A phenylalanine on one of the target's strands lies amid a broad, mostly hydrophobic site bordered by helices and loops. The target is a leucine-binding protein domain-containing protein from Actinomycetota, possibly just one domain of it, and the design is an 89-residue minibinder. Nothing here has been made or assayed: structures and outcomes alike are computed.

Target: MGADNRIDDSLTEYLPAAASADADLPVVPVEGTRAGDGELKIGTLLPVTGSLAFLGPPEIAGVKLAVEEVNAAGGVLGKPVVLVEGDSGDTPEFANATVDRLLAENVDAVVGAAASGISLSVIDKITGAGVVQFSPANTSDALTTYEDKGLYFRVAPPDLLQGAAIAKLVADDGNTNVAIIARNDAYGTGLAEVVQNTLEAAGITVTVVKIYEPDAGTFDAEVADIVGSAPDAVVVIGFEESSKILRTMVENGAGPRDINVYGCDGNIGNGLGESYDAEG

Starting binder: MDADAEIIQDGDITTLIVYFTNGDKEVFYFFMESKSKIDEKDLRDIARALFSLFDDVDDDDDDDDDDDDSFKIIFKFIIFFLIYLYINQ

Folding the sequences together gives this model.
């Protein structure tokens, strides 16, 4: 029997009952003696404001839908899951204030943050309080090795897997002189380092690595350095502000019509290492 | 649609990789990373439940946006996993 097709009855009892619209949960008198309030309370730390705000609405809707489905099926241990929403913003200071509120409301877990730098800025506070933190999008390797008491979880590849995937795509396309431009935070610098190291190990020249401030008004100087390095490809590591960088690159003859341009999960959605002009 | 899962242990780090395919085409994937020791059977049970809920979403409409489906699946996985942790504490 292959590992990919094994289904057994204990799985079905455990998960479908909790998530099913069919209220098949056992009826158990509960004394409510668990630490905390006896209800599963989930906080969110997701971007409503800031450079990742375009991710906020679908992420928040995804959490709400999942919680609503569980509650329609009878909740957890006979009680509804409670959702406490929080805005991560775009700075450690803003996110830390939100986490203070979430912890004061006795959440059992925090879903977030979307940005690795924000997650790193709050992980000690959340996990130090004995609260689970589960990020939907963090890729920084700094989080992989972080001492979190085993309470930090994430979905998404670590920087190693994403960086290797980007570098492989760049190499498979036949590029030999690659520039990297990345945002100045743990996500951008971590991923840029992995991409650079992987390309160089494959014998590909990294012509320049430019680290930019995400809230800068313009990116002309960074793009000029990239153009001056004469690359045949550019890897752009950033979020929403990357569209300004791409426009500046197009204006300066380093756009997708001129050289190969590659993005990352912060600016291309779910695709790993996809080219901006790659078909599908 | 098929779902596959791979579990990788590297020291204290557990990685679950869940792949979704339609024929020969990979539709999407994600992974979860944890420094907590999690029973491999429980991880596969969570992945199976996720696959079942994905099929229910597809019954509503044939015309899927890959990004939209990915967020729904990822957040259902997160919520189910948090429920698993809460129940098994």
């Amino acid at each position: 029997m292959g590992a990919d097709n094994r289904i057994d009855d204990s799985l079905t009892e455990y998960l479908p009952a909790a998530a099913s619209a069919d209220a098949d949960l056992p009826v158990v008198p509960v004394e409510g003696t668990r630490a905390g309030d006896g209800e599963l309370k989930i906080g969110t730390l997701l971007p409503v404001t800031g450079s990742l705000a375009f991710l906020g609405p679908p992420e928040i809707a995804g959490v709400k839908l999942a919680v609503e489905e569980v509650n329609a099926a009878g909740g957890v241990l006979g009680k509804p899951v409670v959702l406490v929403e929080g805005d991560s913003g775009d700075t450690p200071e803003f996110a830390n204030a939100t986490v203070d509120r979430l912890l004061a409301e006795n959440v059992d877990a925090v879903v977030g943050a979307a940005a690795s730098g924000i997650s790193l800025s709050v992980i000690d506070k959340i996990t130090g309080a004995g609260v689970v933190q589960f990020s939907p999008a963090n890729t920084s390797d700094a989080l992989t090795t972080y001492e979190d008491k085993g309470l930090y979880f994430r979905v998404a590849p670590p920087d190693l897997l994403q960086g290797a995937a980007i570098a492989k795509l760049v190499a498979d396309d036949g590029n030999t002189n690659v520039a990297i431009i990345a945002r100045n935070d743990a996500y951008g610098t971590g991923l840029a380092e992995v991409v650079q190291n992987t390309l160089e190990a494959a014998g590909i020249t990294v012509t320049v690595v430019k680290i930019y401030e995400p809230d800068a008004g313009t990116f002309d100087a960074e793009v000029a350095d990239i153009v001056g390095s004469a690359p045949d490809a550019v890897v752009v590591i950033g979020f929403e502000e990357s569209s300004k960088i791409l426009r500046t690159m197009v204006e300066n003859g380093a756009g997708p019509r001129d050289i190969n341009v590659y993005g990352c999960d912060g600016n291309i959605g779910n695709g790993l290492g996809e080219s901006y002009d790659a078909e599908g | 649609m098929d779902a596959d899962a791979e579990i990788i242990q590297d020291g204290d780090i557990t990685t679950l990789i869940v792949y979704f395919t339609n024929g020969d085409k990979e539709v999407f994937y994600f992974f979860m990373e944890s420094k907590s020791k999690i029973d491999e059977k429980d991880l596969r049970d969570i992945a199976r439940a996720l696959f079942s809920l994905f099929d229910d979403v597809d019954d509503d409409d044939d015309d899927d946006d890959d990004d939209d489906d990915s967020f729904k699946i990822i957040f259902k996985f997160i919520i189910f996993f948090l429920i698993y942790l809460y129940i098994n504490q």

The binder's third strand pairs with the target's backbone at R154 and A156, while its second helix lies across target F134 and its neighbors. Each trial edits the parent sequence, meaning the best binder so far.

## Trial 1

The S70→A + F71→L + I83→V variant is predicted to perform on par with the parent sequence, which stays. All are second-helix edits, and position 70 makes no steady contact. L71 keeps target P58 but loses E59, while V83 keeps target V76 but loses V70. These contacts seem dispensable, although the pose shifts and may compensate.

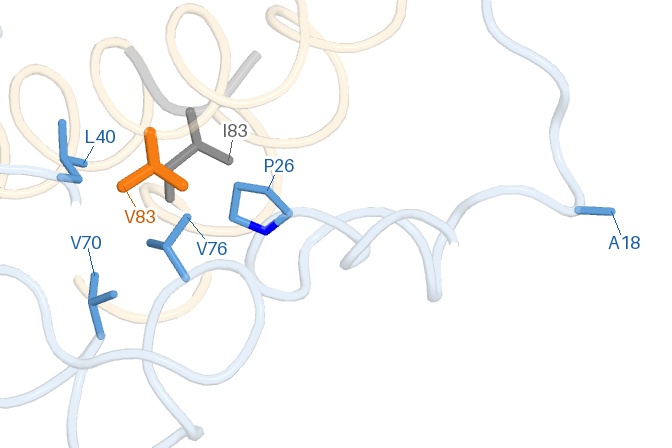
Binder edit I83→V near target V70 and V76, with the old side chain gray, the new one orange and target residues blue. Each close-up shows one of several predicted models, with close polar atoms joined by dashes; a bond that most other predictions lack is treated as absent in the text.

## Trial 2

For D45→M + R48→M + L82→P, predicted affinity is far lower, and no reliable pose emerges. In the first helix, D45 has no steady partner and R48 touches target L11. L82 normally sits against target I42, A109 and F134. Proline there is my main suspect, since it removes a backbone hydrogen bond from the second helix.

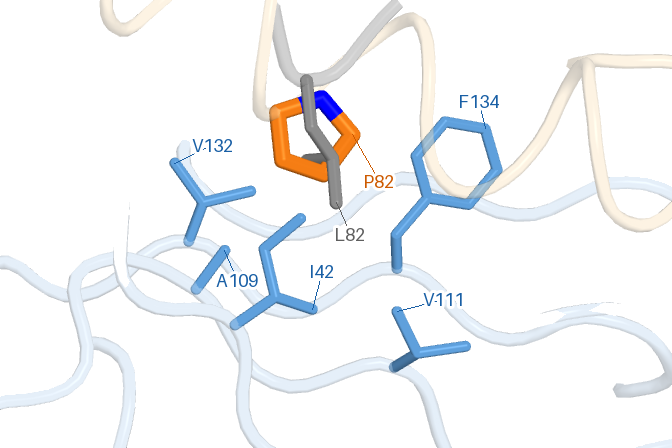
L82→P laid onto the earlier pose, near target I42, A109 and F134.

## Trial 3

F77→I + F80→V + Q89→Y is predicted to reduce affinity. I77 loses target F134, and V80 gives up a faint touch on target V70. At the binder's terminus, tyrosine only grazes target R34, where glutamine made a hydrogen bond. The smaller helix side chains probably fall short of the surface.

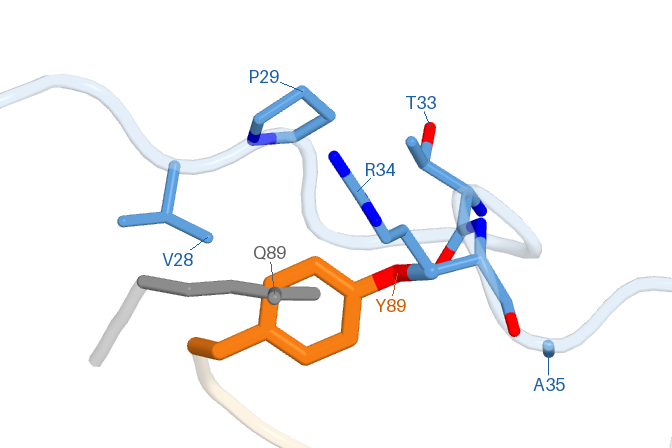
Q89→Y near target V28, P29 and R34.

## Trial 4

The I38→R + F75→Y + F77→Y + Q89→R variant probably binds far worse, and the model cannot place it with confidence. Parent F75 nestles among target E59, G62, V63, V111 and P136, and F77 meets F134, so added hydroxyls could be costly to bury. The arginines bring charge to a loop residue brushing target F153 and to a terminus beside target R34. Any of these could contribute.

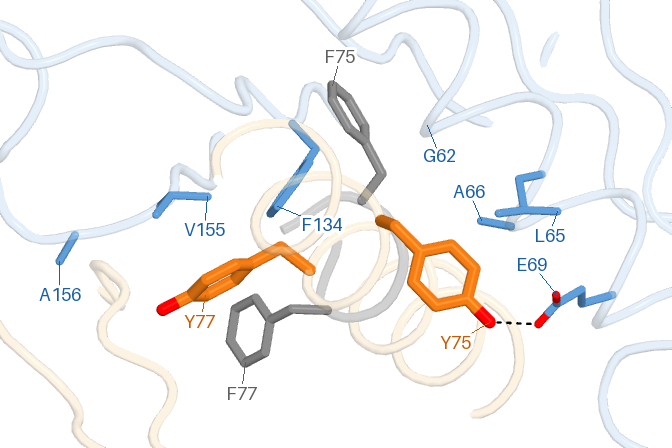
F75→Y + F77→Y near target G62, A66, F134 and V155.

## Trial 5

Calculations indicate that F31→R + K41→I + Y86→E disfavors complex formation. R31 keeps the strand's backbone bond to target A156 but loses P157 and P158. E86 trades a hydrogen bond to the target's G38 backbone for one to D37, abandons R34, V76 and L77, and approaches the like charge of D108. Lost aromatic packing and repulsion are plausible causes, as position 41 has no steady contact.

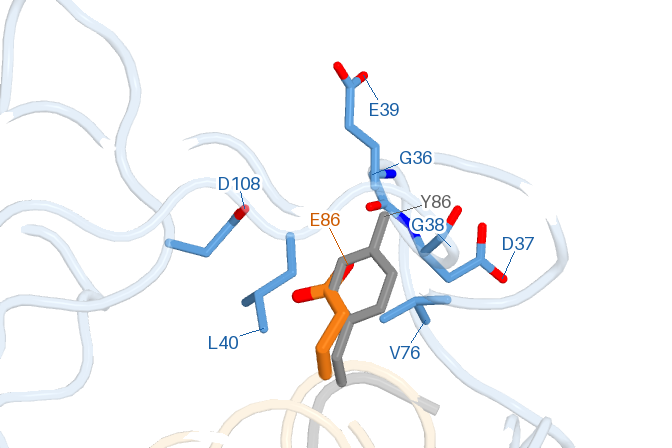
Y86→E near target D37, L40, V76 and D108.

## Trial 6

Engineered into the parent sequence, M32→F + D45→N + F80→Y tightens predicted binding, and all these edits carry forward. On the pairing strand, methionine reached only target F134, whereas F32 also covers F153 and V155. A flat ring suits that aromatic patch. Y80 now rests properly against target V70, and N45 stays clear of the target. I suspect F32 most, but nothing isolates it.

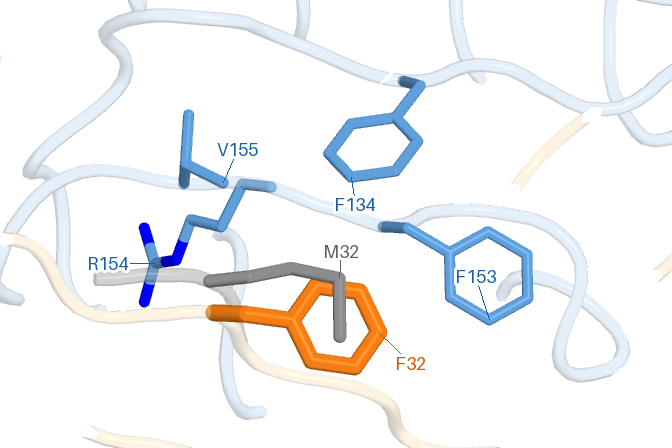
M32→F near target F134, F153 and V155.

## Trial 7

The F32→I + F75→W + Y80→I + Y86→L variant is predicted to perform far worse than the new parent sequence. I32 merely grazes the target strand, I80 loses target V70, and L86 loses target V76 and the bond to the G38 backbone. W75 keeps the same neighbors, but its bulk may displace the binder. The pose shifts, and binder F31 loses its backbone bond to target A156.

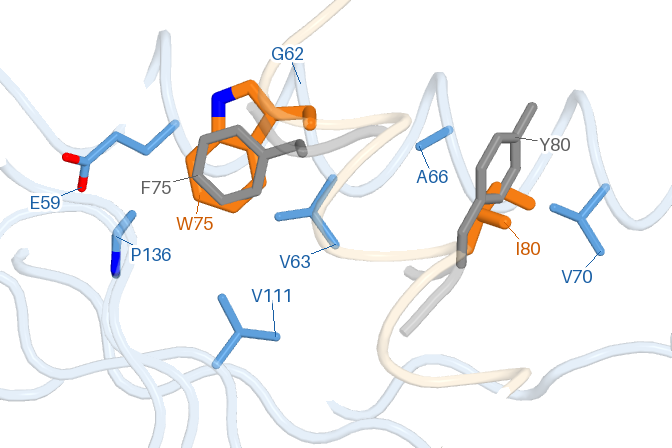
F75→W + Y80→I near target G62, V63, V70 and V111.

## Trial 8

With F30→M + F31→I + I78→W + F81→Y, predicted affinity is far lower and the pose is unresolved. The strand gives up rings that cover target V155, A156, P157, P158 and L161. In the helix, I78 fits among target V111, F134, P136 and V155, where tryptophan may be too large. Y81 adds a hydroxyl near target F134 and F153. The effects cannot be separated.

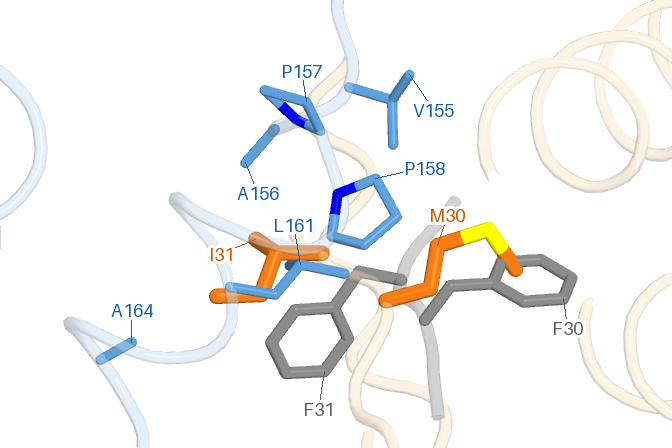
F30→M + F31→I near target V155, P157, P158 and L161.

## Trial 9

E33→S + F75→Y + L85→Q is predicted to reduce affinity. S33 keeps the backbone pairing with target R154 but loses the salt bridge to it and the hydrogen bond to T144. Y75 slips off target V111, while Q85 leaves target V132 and hardly reaches F153. Serine looks too short, and the helix replacements too polar for their surroundings.

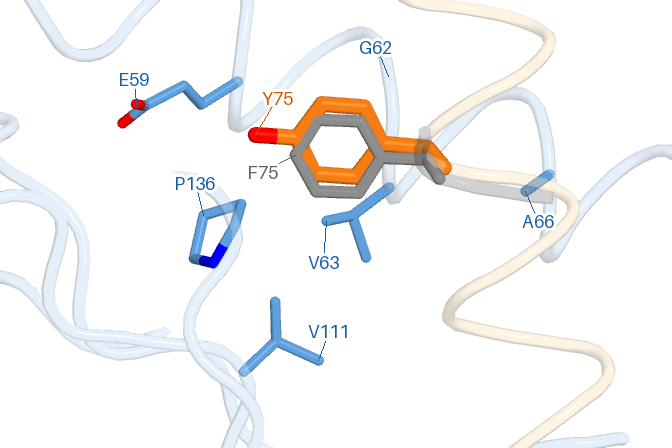
F75→Y near target G62, V63, V111 and P136.

## Trial 10

The F71→H + I79→L + L82→K variant probably binds far worse, with no dependable modelled pose. H71 replaces a ring beside target P58, and L79 changes the branching against target A66 and V67. The likeliest problem is K82, which would put a charge against hydrophobic target I42, A109 and F134.

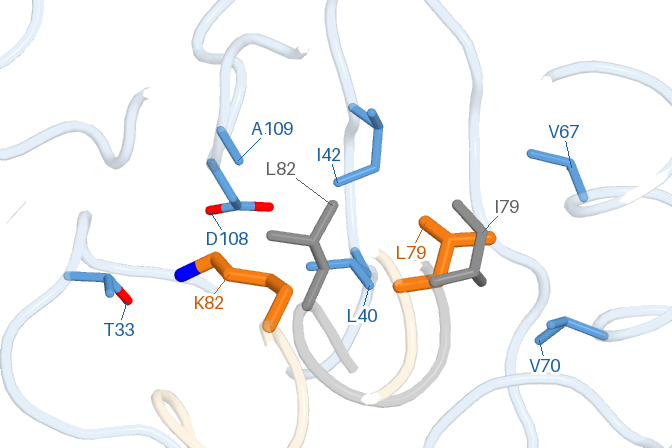
I79→L + L82→K near target I42, V67 and A109.

## Trial 11

Calculations indicate that Y29→N + F31→Y + S36→I + K76→H favors complex formation, and this becomes the parent sequence. In the loop, I36 exchanges a hydrogen bond to the target's G150 backbone for packing on G150 and F153. H76 replaces a salt bridge to target E69 with a hydrogen bond, and also lies against L65 and A66.

On the strand, N29 leaves target L272, and Y31 keeps target A156 and L161 but releases the prolines. Binder F28 picks up target P158. The added packing may outweigh the losses, though no edit can be credited alone.

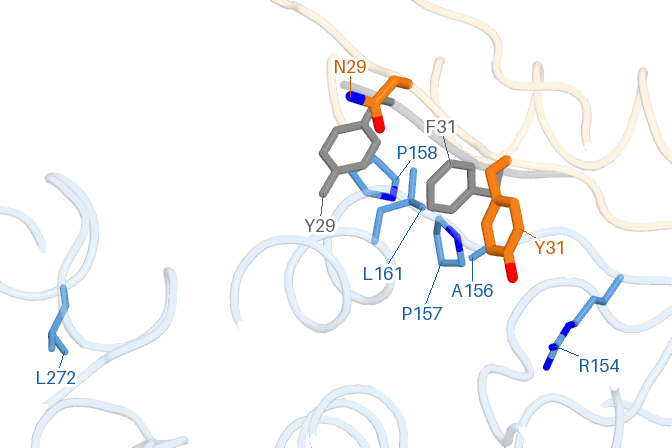
Y29→N + F31→Y near target A156, P158, L161 and L272.

## Trial 12

Introduced into the parent sequence, F30→L + D42→V + F81→Y + L82→I loosens predicted binding. L30 still meets target V155, Y81 keeps target F134 and F153, and I82 retains its neighbors and adds target L40. Position 42 has no steady partner. The contacts do not explain this loss.

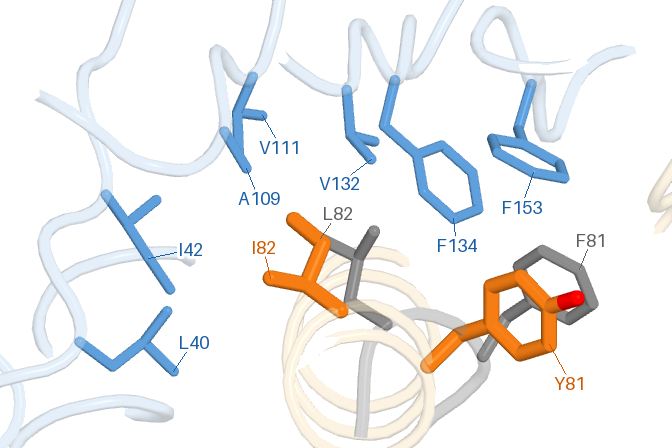
F81→Y + L82→I near target L40, I42, F134 and F153.

## Trial 13

The I17→T + D56→K + F71→T variant is predicted to perform on par with the parent sequence, which is retained. T17, on the second strand, has no steady contact, and loop residue K56 only brushes target A19. T71 keeps target P58 and loses E59, just as leucine did, suggesting that the ring is optional.

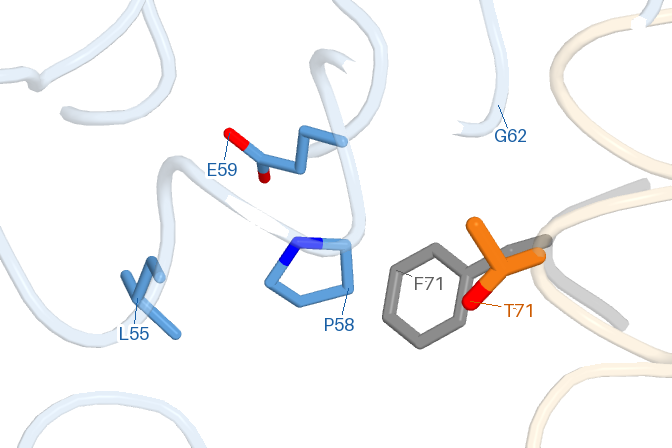
F71→T near target P58 and E59.

## Trial 14

For D2→N + R48→K + D55→E + F71→I, predicted affinity is similar, and the parent sequence stands. Positions 2, 48 and 55 make no steady contact before or after these conservative edits. I71 also holds target P58 without E59, apparently at little cost.

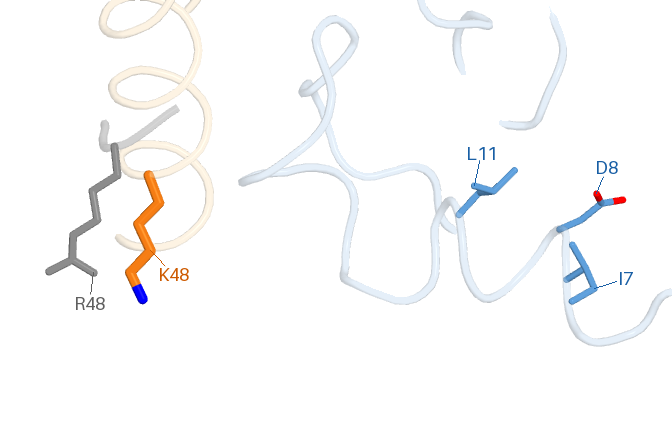
R48→K near target I7, D8 and L11.

## What the target wants

The best design is the trial 11 variant, carrying Y29→N + F31→Y + M32→F + S36→I + D45→N + K76→H + F80→Y. It is predicted to bind far better than the start, with a confidently modelled interface.

Final binder: MDADAEIIQDGDITTLIVYFTNGDKEVFNFYFESKIKIDEKDLRNIARALFSLFDDVDDDDDDDDDDDDSFKIIFHFIIYFLIYLYINQ

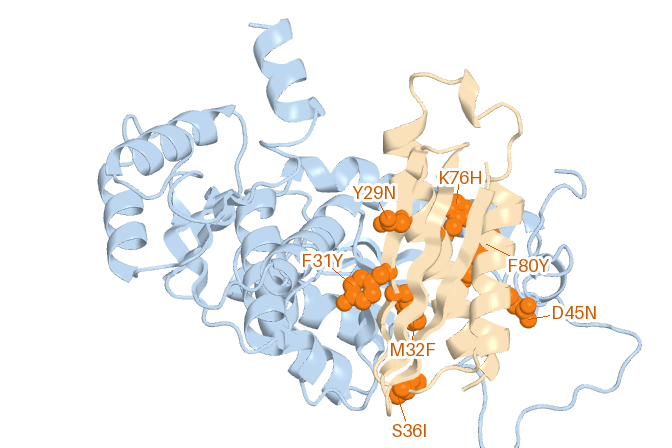
The final complex, with the target pale blue, the binder pale orange and side chains that differ from the start as orange spheres.

The predictions, all drawn from combined edits, favor a binder strand paired with target R154 and A156 and carrying aromatics at 30, 31 and 32. Binder E33 supplies an acid for target R154, K35 a base for target D148, and I36 a hydrophobic contact with target F153.

On the binder's second helix, they favor phenylalanine at 75, 77 and 81, and aliphatic I78, I79, L82 and L85, over the hydrophobic surface around target F134. Histidine at 76 and tyrosine at 80 and 86 suit the margins, while 71 accepts leucine, isoleucine or threonine.

They argue against proline or charge at 82, extra bulk at 75 or 78, added polarity at 75, 81 or 85, shrinking the ring at 32, and an acid at 86 beside target D108.